# Reviewing mutations in a minibinder against protein GrpE

Target, protein GrpE from Eubacteriales: MLSEGDEVKKELNIQDLLQVMVSMKSDLKTINKNSKKSIMSIESLKEDLHRNSKENFKLKKEIEEKKANEIKIYRKIILILDQIDSFHKFILTLDNEEFSHNLEIMKKVIRKEISEINLVEIKSMGELFNPELHKCIAVEEDQSRESKEIISVIEKGYMFRGRVIRPASVIIAR

Starting binder, 82 residues: SSSLKRLAYQIIDSFNDALDEFKRSSGDDDDDLADEFERALRRFERAIASADDDGAAGLLFRLISTGFAMVLKLVISSDDDD

Structure prediction before any mutation:
Amino acid sequence: MLSEGDEVKKELNIQDLLQVMVSMKSDLKTINKNSKKSIMSIESLKEDLHRNSKENFKLKKEIEEKKANEIKIYRKIILILDQIDSFHKFILTLDNEEFSHNLEIMKKVIRKEISEINLVEIKSMGELFNPELHKCIAVEEDQSRESKEIISVIEKGYMFRGRVIRPASVIIAR
Amino acid sequence: SSSLKRLAYQIIDSFNDALDEFKRSSGDDDDDLADEFERALRRFERAIASADDDGAAGLLFRLISTGFAMVLKLVISSDDDD
């Protein structure tokens, strides 16, 4: 049979085990509570992320609409500039020195004014063809020119704040 | 004569189209600058209708200069609202 010392040692071992089990139960309750809080926080973050994603998509759509509307106004201005080019050609056929002088003054004023609204003519004549800036409508043989050099501008191109509104329509050398 | 007047009417129509696009984009129907511009374009249209060839050429220079200055005023004023 167990000695008295063995009986006491066995009782201490049982009491120590019960204390460890109580502590583990408390720790497991704390872990479970913290896990539930973490799950709730994750679900809240998922809802916030979804809401922010929707708002971000809405804002991007609104920005694209604003850019598109702004471009519409500048496209109308570019059409007016094309008609002024037609007026320029007509005035030259009149062979009138006073009209030609007034035309040059008008052209200088217009160039300054469009630059104030960030509208810039695309450099074309004498440049090398760049498909980001120019649209090639024809190719002509010209051995005196560099290959793909722009030799004629049929329709002027314009940029607004570095964005191409309309590429220049050009003829290039082969 | 009729080809110069036709060009003048085309230019006025293009200014009116730009003005209409400005009104559509701003959503402001009570813009004093836009109203002034519209009245100026109507005055030019009437003047061109009664002009001879020399008068029509001079009116075209004035139409282009005035119209472009007014378009730029409209564009600049809308940027101040941003």

The site was a largely helical, hydrophobic stretch of GrpE. Target Phe87, Phe90 and Phe99 clustered at one end, isoleucines lined the middle, and Ile117 lay toward the other end, with charged residues along the edges. The binder met it with helix 1 (including Leu4, Ile11, Phe15 and Glu21) and helix 3 (including Phe61, Ile64, Phe68, Leu72 and Val75).

All structures, and all gains or losses in binding, were computed rather than measured. Each design was made from, and compared with, the best design so far.

## Design 1: Leu72 to Lys

The predicted effect of mutating Leu72 to Lys was much weaker binding. In helix 3, the leucine had rested against target Glu113 and Ile117; with lysine, no reliable complex was predicted. The cost of putting a charge against Ile117 probably outweighed any attraction to the glutamate.

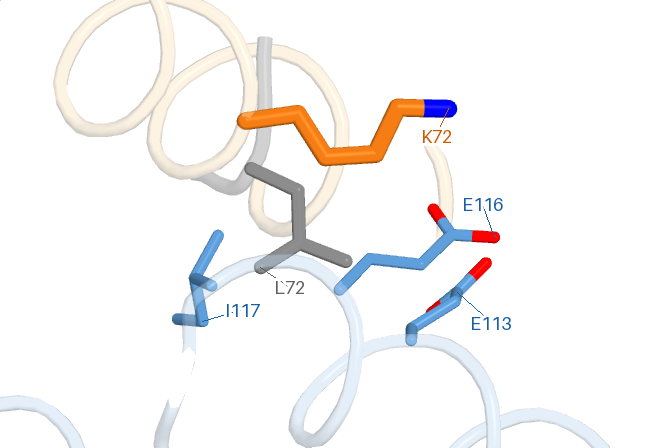
Leu72 to Lys laid onto the earlier pose, with the old side chain gray, the new one orange, and target Glu113, Glu116 and Ile117 blue. Dashes in these pictures mark polar contacts in a single prediction; the description keeps to bonds found in a majority of the models.

## Design 2: Phe15 to Tyr and Val75 to Leu

The thing to know about Phe15 to Tyr with Val75 to Leu is that the pair greatly weakened the predicted interaction. Either ring at binder position 15 contacted target Ile80. Leu75 traded target Ile117 for Ile73 and Tyr74, and binder Asp82 lost its salt bridge to target Lys66. A buried hydroxyl or a poorly fitting leucine could have been responsible.

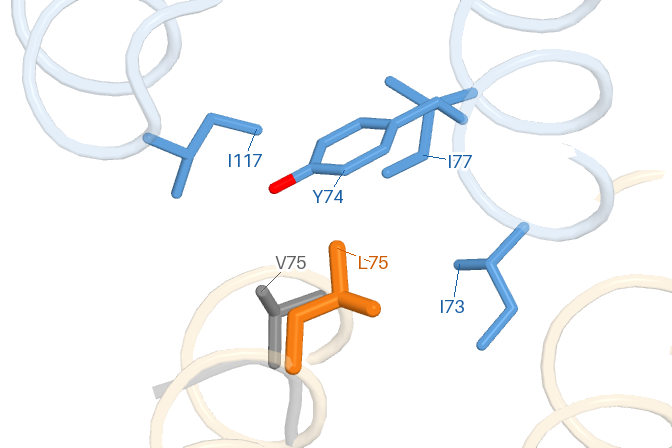
Val75 to Leu beside target Ile73, Tyr74, Ile77 and Ile117.

## Design 3: Ala18 to Val and Phe22 to Tyr

Much weaker binding was to be expected from Ala18 to Val with Phe22 to Tyr. In helix 1, the alanine had grazed target Lys76 and Ile80, and the phenylalanine target Ile73. The variant could not be placed with confidence. Valine suits helices less well than alanine, and tyrosine adds a polar group, but neither was tested alone.

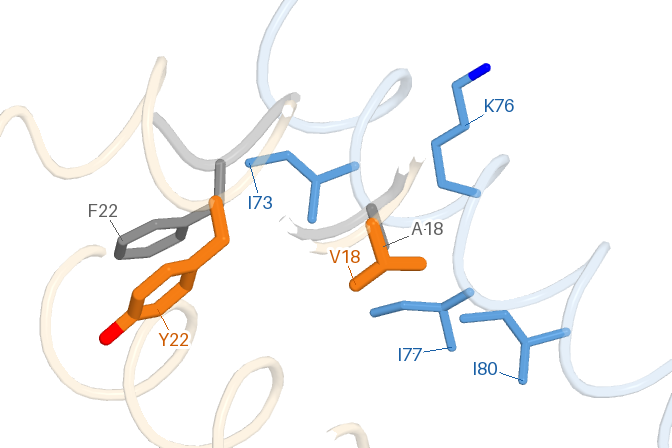
Ala18 to Val and Phe22 to Tyr laid onto the earlier pose, near target Ile73, Lys76, Ile77 and Ile80.

## Design 4: Leu60 to Ile and Asp79 to Arg

The predicted effect of Leu60 to Ile with Asp79 to Arg was stronger binding, and both helix 3 mutations were carried forward. Binder position 60 kept its contact with target Phe87. Asp79 had sat near the like charge of target Glu70. The arginine instead lay against target Ile117 and hydrogen-bonded to its backbone and to target Tyr74 and Asn118, although it approached the target's positive Arg161. Relieved repulsion and new contacts were plausible causes, but Ile60 may also have contributed.

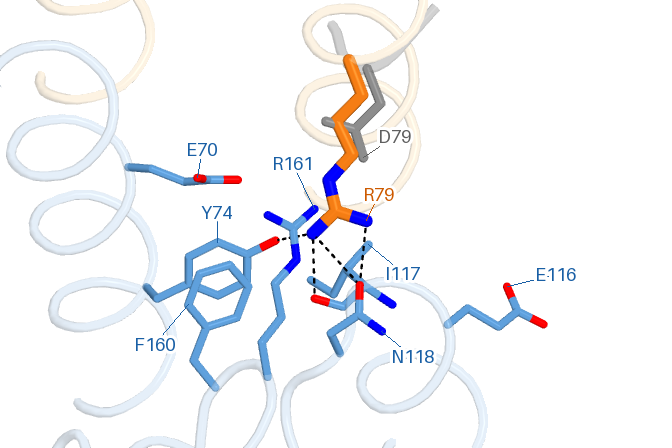
Asp79 to Arg among target Glu70, Tyr74, Ile117, Asn118 and Arg161.

## Design 5: Leu4 to Ile

Leu4 to Ile left the predicted interaction about the same and was not kept. Both side chains, early in helix 1, contacted target Phe90, suggesting that this ring accepted either hydrophobic shape.

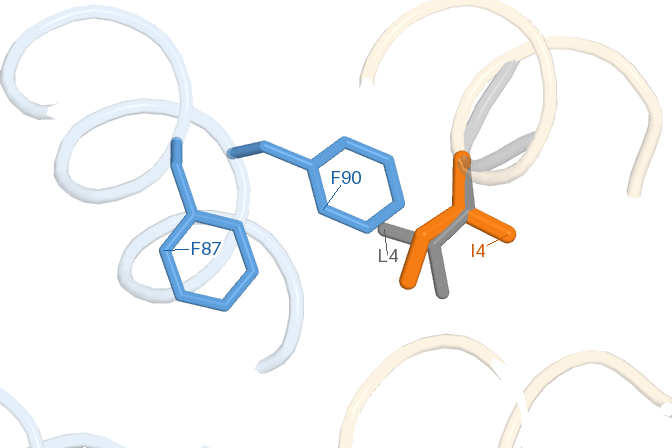
Leu4 to Ile beside target Phe87 and Phe90.

## Design 6: Phe61 to Tyr

There was reason to expect that Phe61 to Tyr made binding weaker. The phenylalanine had nestled among target Phe87, Phe99, Asn102, Leu103 and Met106. Tyrosine replaced packing against Phe99 with a hydrogen bond to its backbone. Elsewhere, binder Ile76 lost contact with target Ile117, and binder Asp82 its salt bridge. The new bond may not have repaid the cost of stripping water from the hydroxyl.

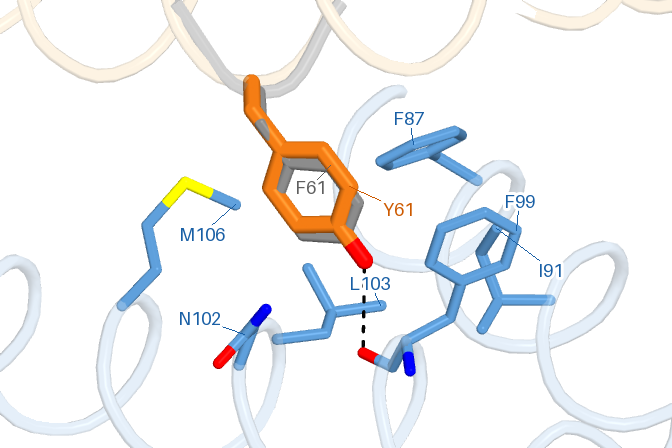
Phe61 to Tyr among target Phe87, Phe99, Asn102, Leu103 and Met106.

## Design 7: Glu21 to Gln and Phe61 to Ile

The computed effect of Glu21 to Gln with Phe61 to Ile was weaker binding. The glutamine retained target Lys72 and Ile73 but lost Lys76, while the isoleucine reached only target Phe87 and Phe99. Binder Ser14 gained a hydrogen bond to target Gln83. Lost charge attraction, an underfilled pocket, or both could explain the decline.

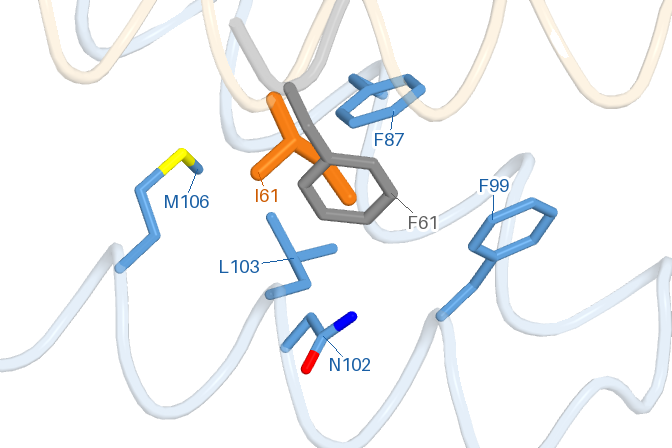
Phe61 to Ile with target Phe87, Phe99, Asn102, Leu103 and Met106.

## Design 8: Arg79 to Met

The main point about Arg79 to Met is that it left the modelled interaction essentially alone, so arginine stayed. Methionine preserved the contact with target Ile117 while shedding both the hydrogen bonds and the charge near target Arg161. Those effects may have cancelled, or the bonds may have been worth little.

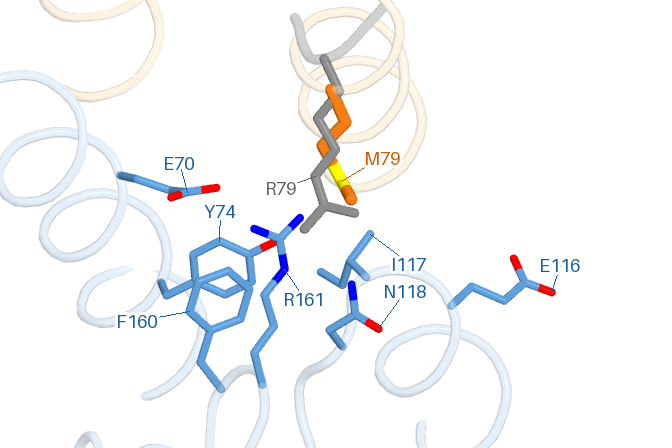
Arg79 to Met near target Tyr74, Ile117, Asn118 and Arg161.

## Design 9: Ile11 to Lys and Ile60 to Lys

Ile11 to Lys with Ile60 to Lys was expected to make binding far weaker. Binder Ile11 had brushed target Gln83 and Phe87, and binder Ile60 had leaned on that same ring. No dependable bound arrangement emerged, perhaps because charges now flanked an aromatic surface from both helices.

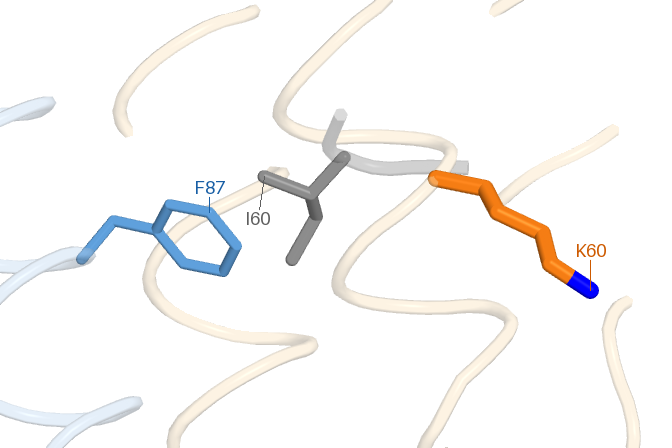
Ile60 to Lys laid onto the earlier pose beside target Phe87.

## Design 10: Ser65 to Asn

The modelled effect of Ser65 to Asn was neither stronger nor weaker binding, and serine was retained. Both small polar residues only skimmed target Met106 from helix 3. Binder Ile76 lost its contact with target Ile117, apparently at little cost.

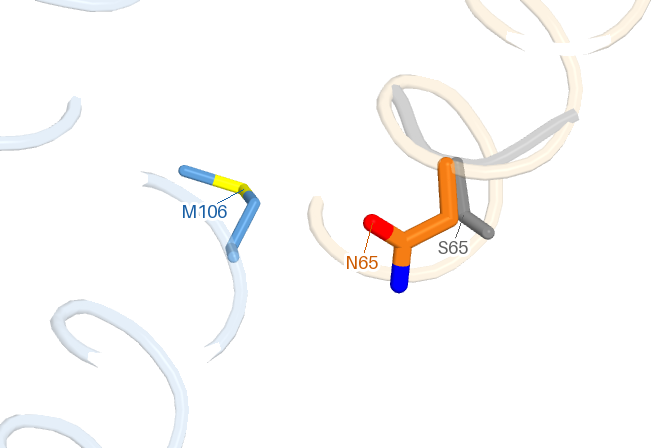
Ser65 to Asn beside target Met106.

## Design 11: Leu4 to Asn and Glu21 to Gly

Leu4 to Asn with Glu21 to Gly sharply weakened the predicted interaction. The leucine had covered target Phe90, and the glutamate had lain along target Lys72, Ile73 and Lys76. The variant's placement was uncertain. Asparagine is a poor substitute for a hydrophobic contact, and glycine removes a side chain and loosens helices, so either could have unseated helix 1.

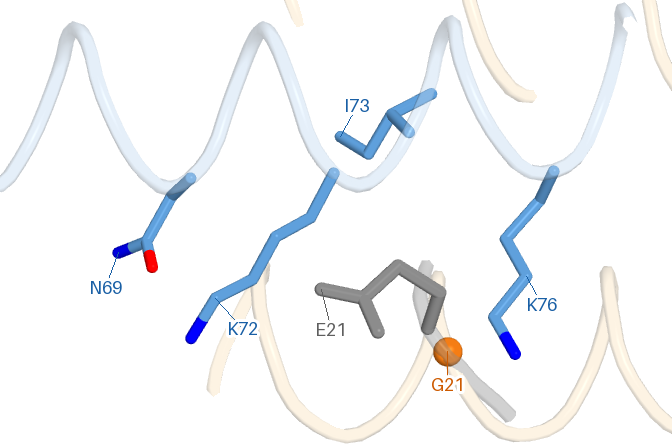
Glu21 to Gly near target Asn69, Lys72, Ile73 and Lys76.

## Design 12: Asp53 to Glu

There was reason to expect about the same binding after Asp53 to Glu, which was not adopted. Neither acid made steady contact with the target from this helix 3 position. The salt bridge from binder Asp82 to target Lys66 disappeared, suggesting that it mattered little.

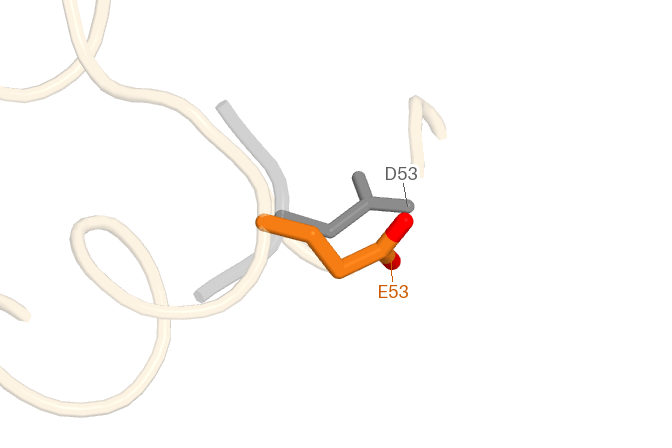
Asp53 to Glu, with no target residue near enough to draw.

## Design 13: Val75 to Arg

The predicted effect of Val75 to Arg was much weaker binding. The arginine kept valine's contact with target Ile117, formed a salt bridge to target Glu70, and both touched and hydrogen-bonded to target Tyr74. Binder Ser14 also bonded to target Gln83. However, binder Arg79 lost its bonds to target Tyr74 and the Ile117 backbone, and binder Ile76 lost its packing. The long side chain may have crowded its neighbours while bringing another positive charge near target Arg161.

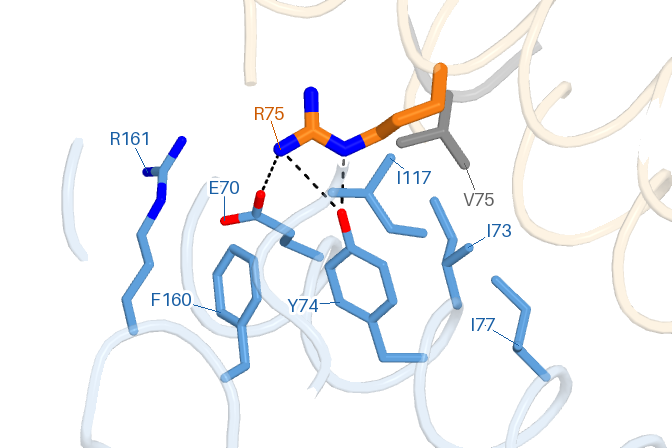
Val75 to Arg among target Glu70, Tyr74, Ile117 and Arg161.

## Design 14: Gln10 to Asn

The thing to know about Gln10 to Asn is that it strengthened the predicted interaction, and it was carried forward. Both amides, in helix 1, made only glancing contact with target Gln83. Binder Phe68, Ile76 and Asp82 lost contacts with target Ile77, Ile117 and Lys66, respectively. The contacts did not explain the gain.

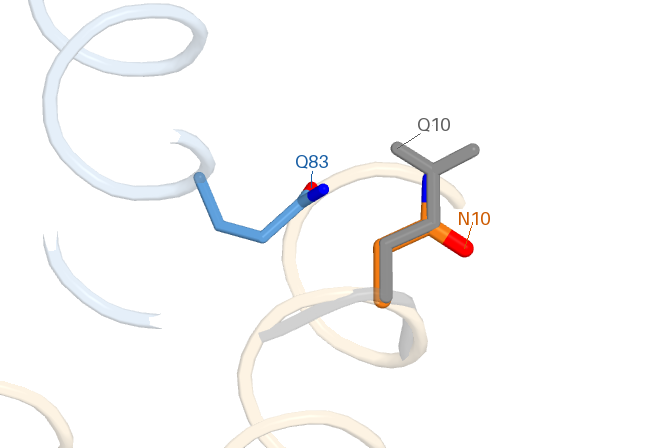
Gln10 to Asn beside target Gln83.

## Design 15: Phe61 to Tyr and Val75 to Leu

There was reason to expect that Phe61 to Tyr with Val75 to Leu made binding much weaker. Tyrosine kept the pocket contacts and bonded to the backbone of target Phe99, but leucine merely grazed target Ile117 and nearby residues. Among other shifts, binder Leu7, Glu21 and Arg79 lost contacts with target Phe90, Lys76 and Asn118, respectively, while binder Asp17 and Asp82 gained contacts with target lysines. Tyrosine alone had cost less in an earlier background, suggesting that Leu75 added to the damage.

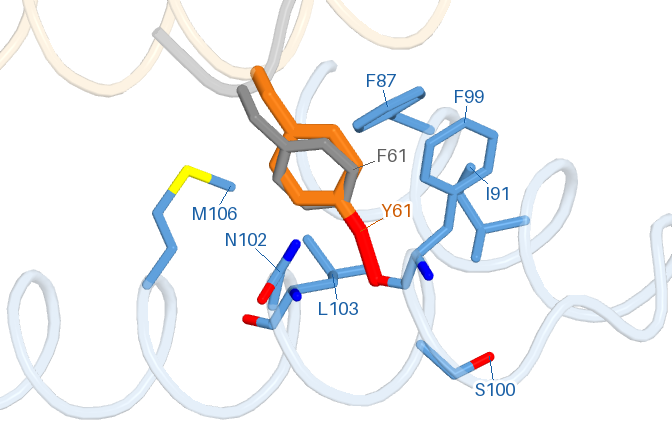
Phe61 to Tyr surrounded by target Phe87, Phe99, Asn102, Leu103 and Met106.

## Design 16: Ala18 to Arg and Glu21 to Arg

The computed effect of Ala18 to Arg with Glu21 to Arg was far weaker binding. The alanine had sat lightly against target Lys76 and Ile80, and the glutamate against target Lys72, Ile73 and Lys76. No convincing complex was found, plausibly because helix 1 now presented bulky positive side chains to those lysines.

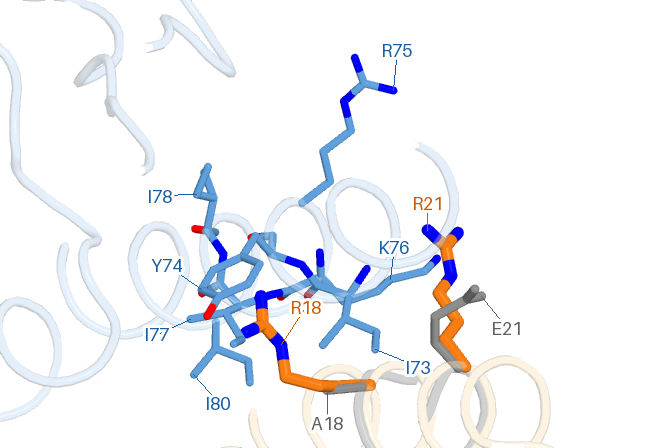
Ala18 to Arg and Glu21 to Arg laid onto the earlier pose, near target Ile73, Lys76, Ile77 and Ile80.

## The best design and what the target favored

Design 14 was the best overall, carrying Gln10 to Asn, Leu60 to Ile and Asp79 to Arg. Its interface was modelled with confidence, and it was predicted to bind more strongly than the start.

Final sequence: SSSLKRLAYNIIDSFNDALDEFKRSSGDDDDDLADEFERALRRFERAIASADDDGAAGLIFRLISTGFAMVLKLVISSRDDD

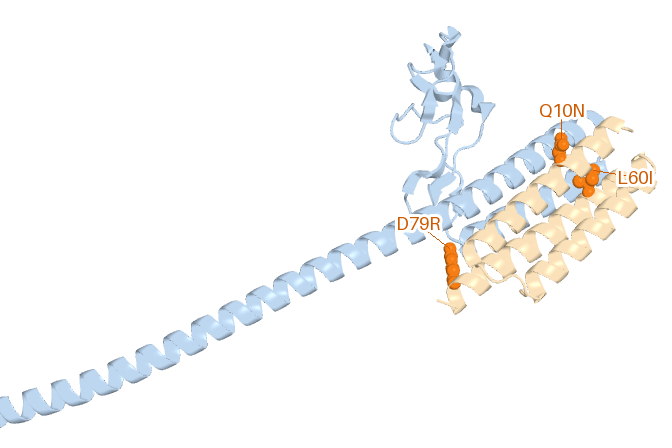
The final complex, with the target pale blue, the binder pale orange, and the mutated side chains Asn10, Ile60 and Arg79 as orange spheres.

The predictions favored a hydrophobic face on binder helix 3. Phe61 filled the pocket by target Phe87 and Phe99 and fared better than tyrosine. Binder Ile60, Ile64, Phe68 and Val71 extended that face, although the last three were never varied. Leu72 and a compact Val75 covered target Ile117. At binder position 79, arginine and methionine, both long enough to reach that isoleucine, served about equally.

On helix 1, the predictions favored leucine or isoleucine at position 4 and, for unexplained reasons, asparagine at 10. Paired mutations gave less direct support for keeping Ile11, Phe15, Phe22, a small Ala18 and an acidic Glu21 beside the target's lysines.

The changes to avoid, by these predictions, were charges on the hydrophobic face, larger residues at binder position 75, and positive side chains facing target Lys72 and Lys76. Extra hydrogen bonds or salt bridges were not in themselves a sign of stronger predicted binding.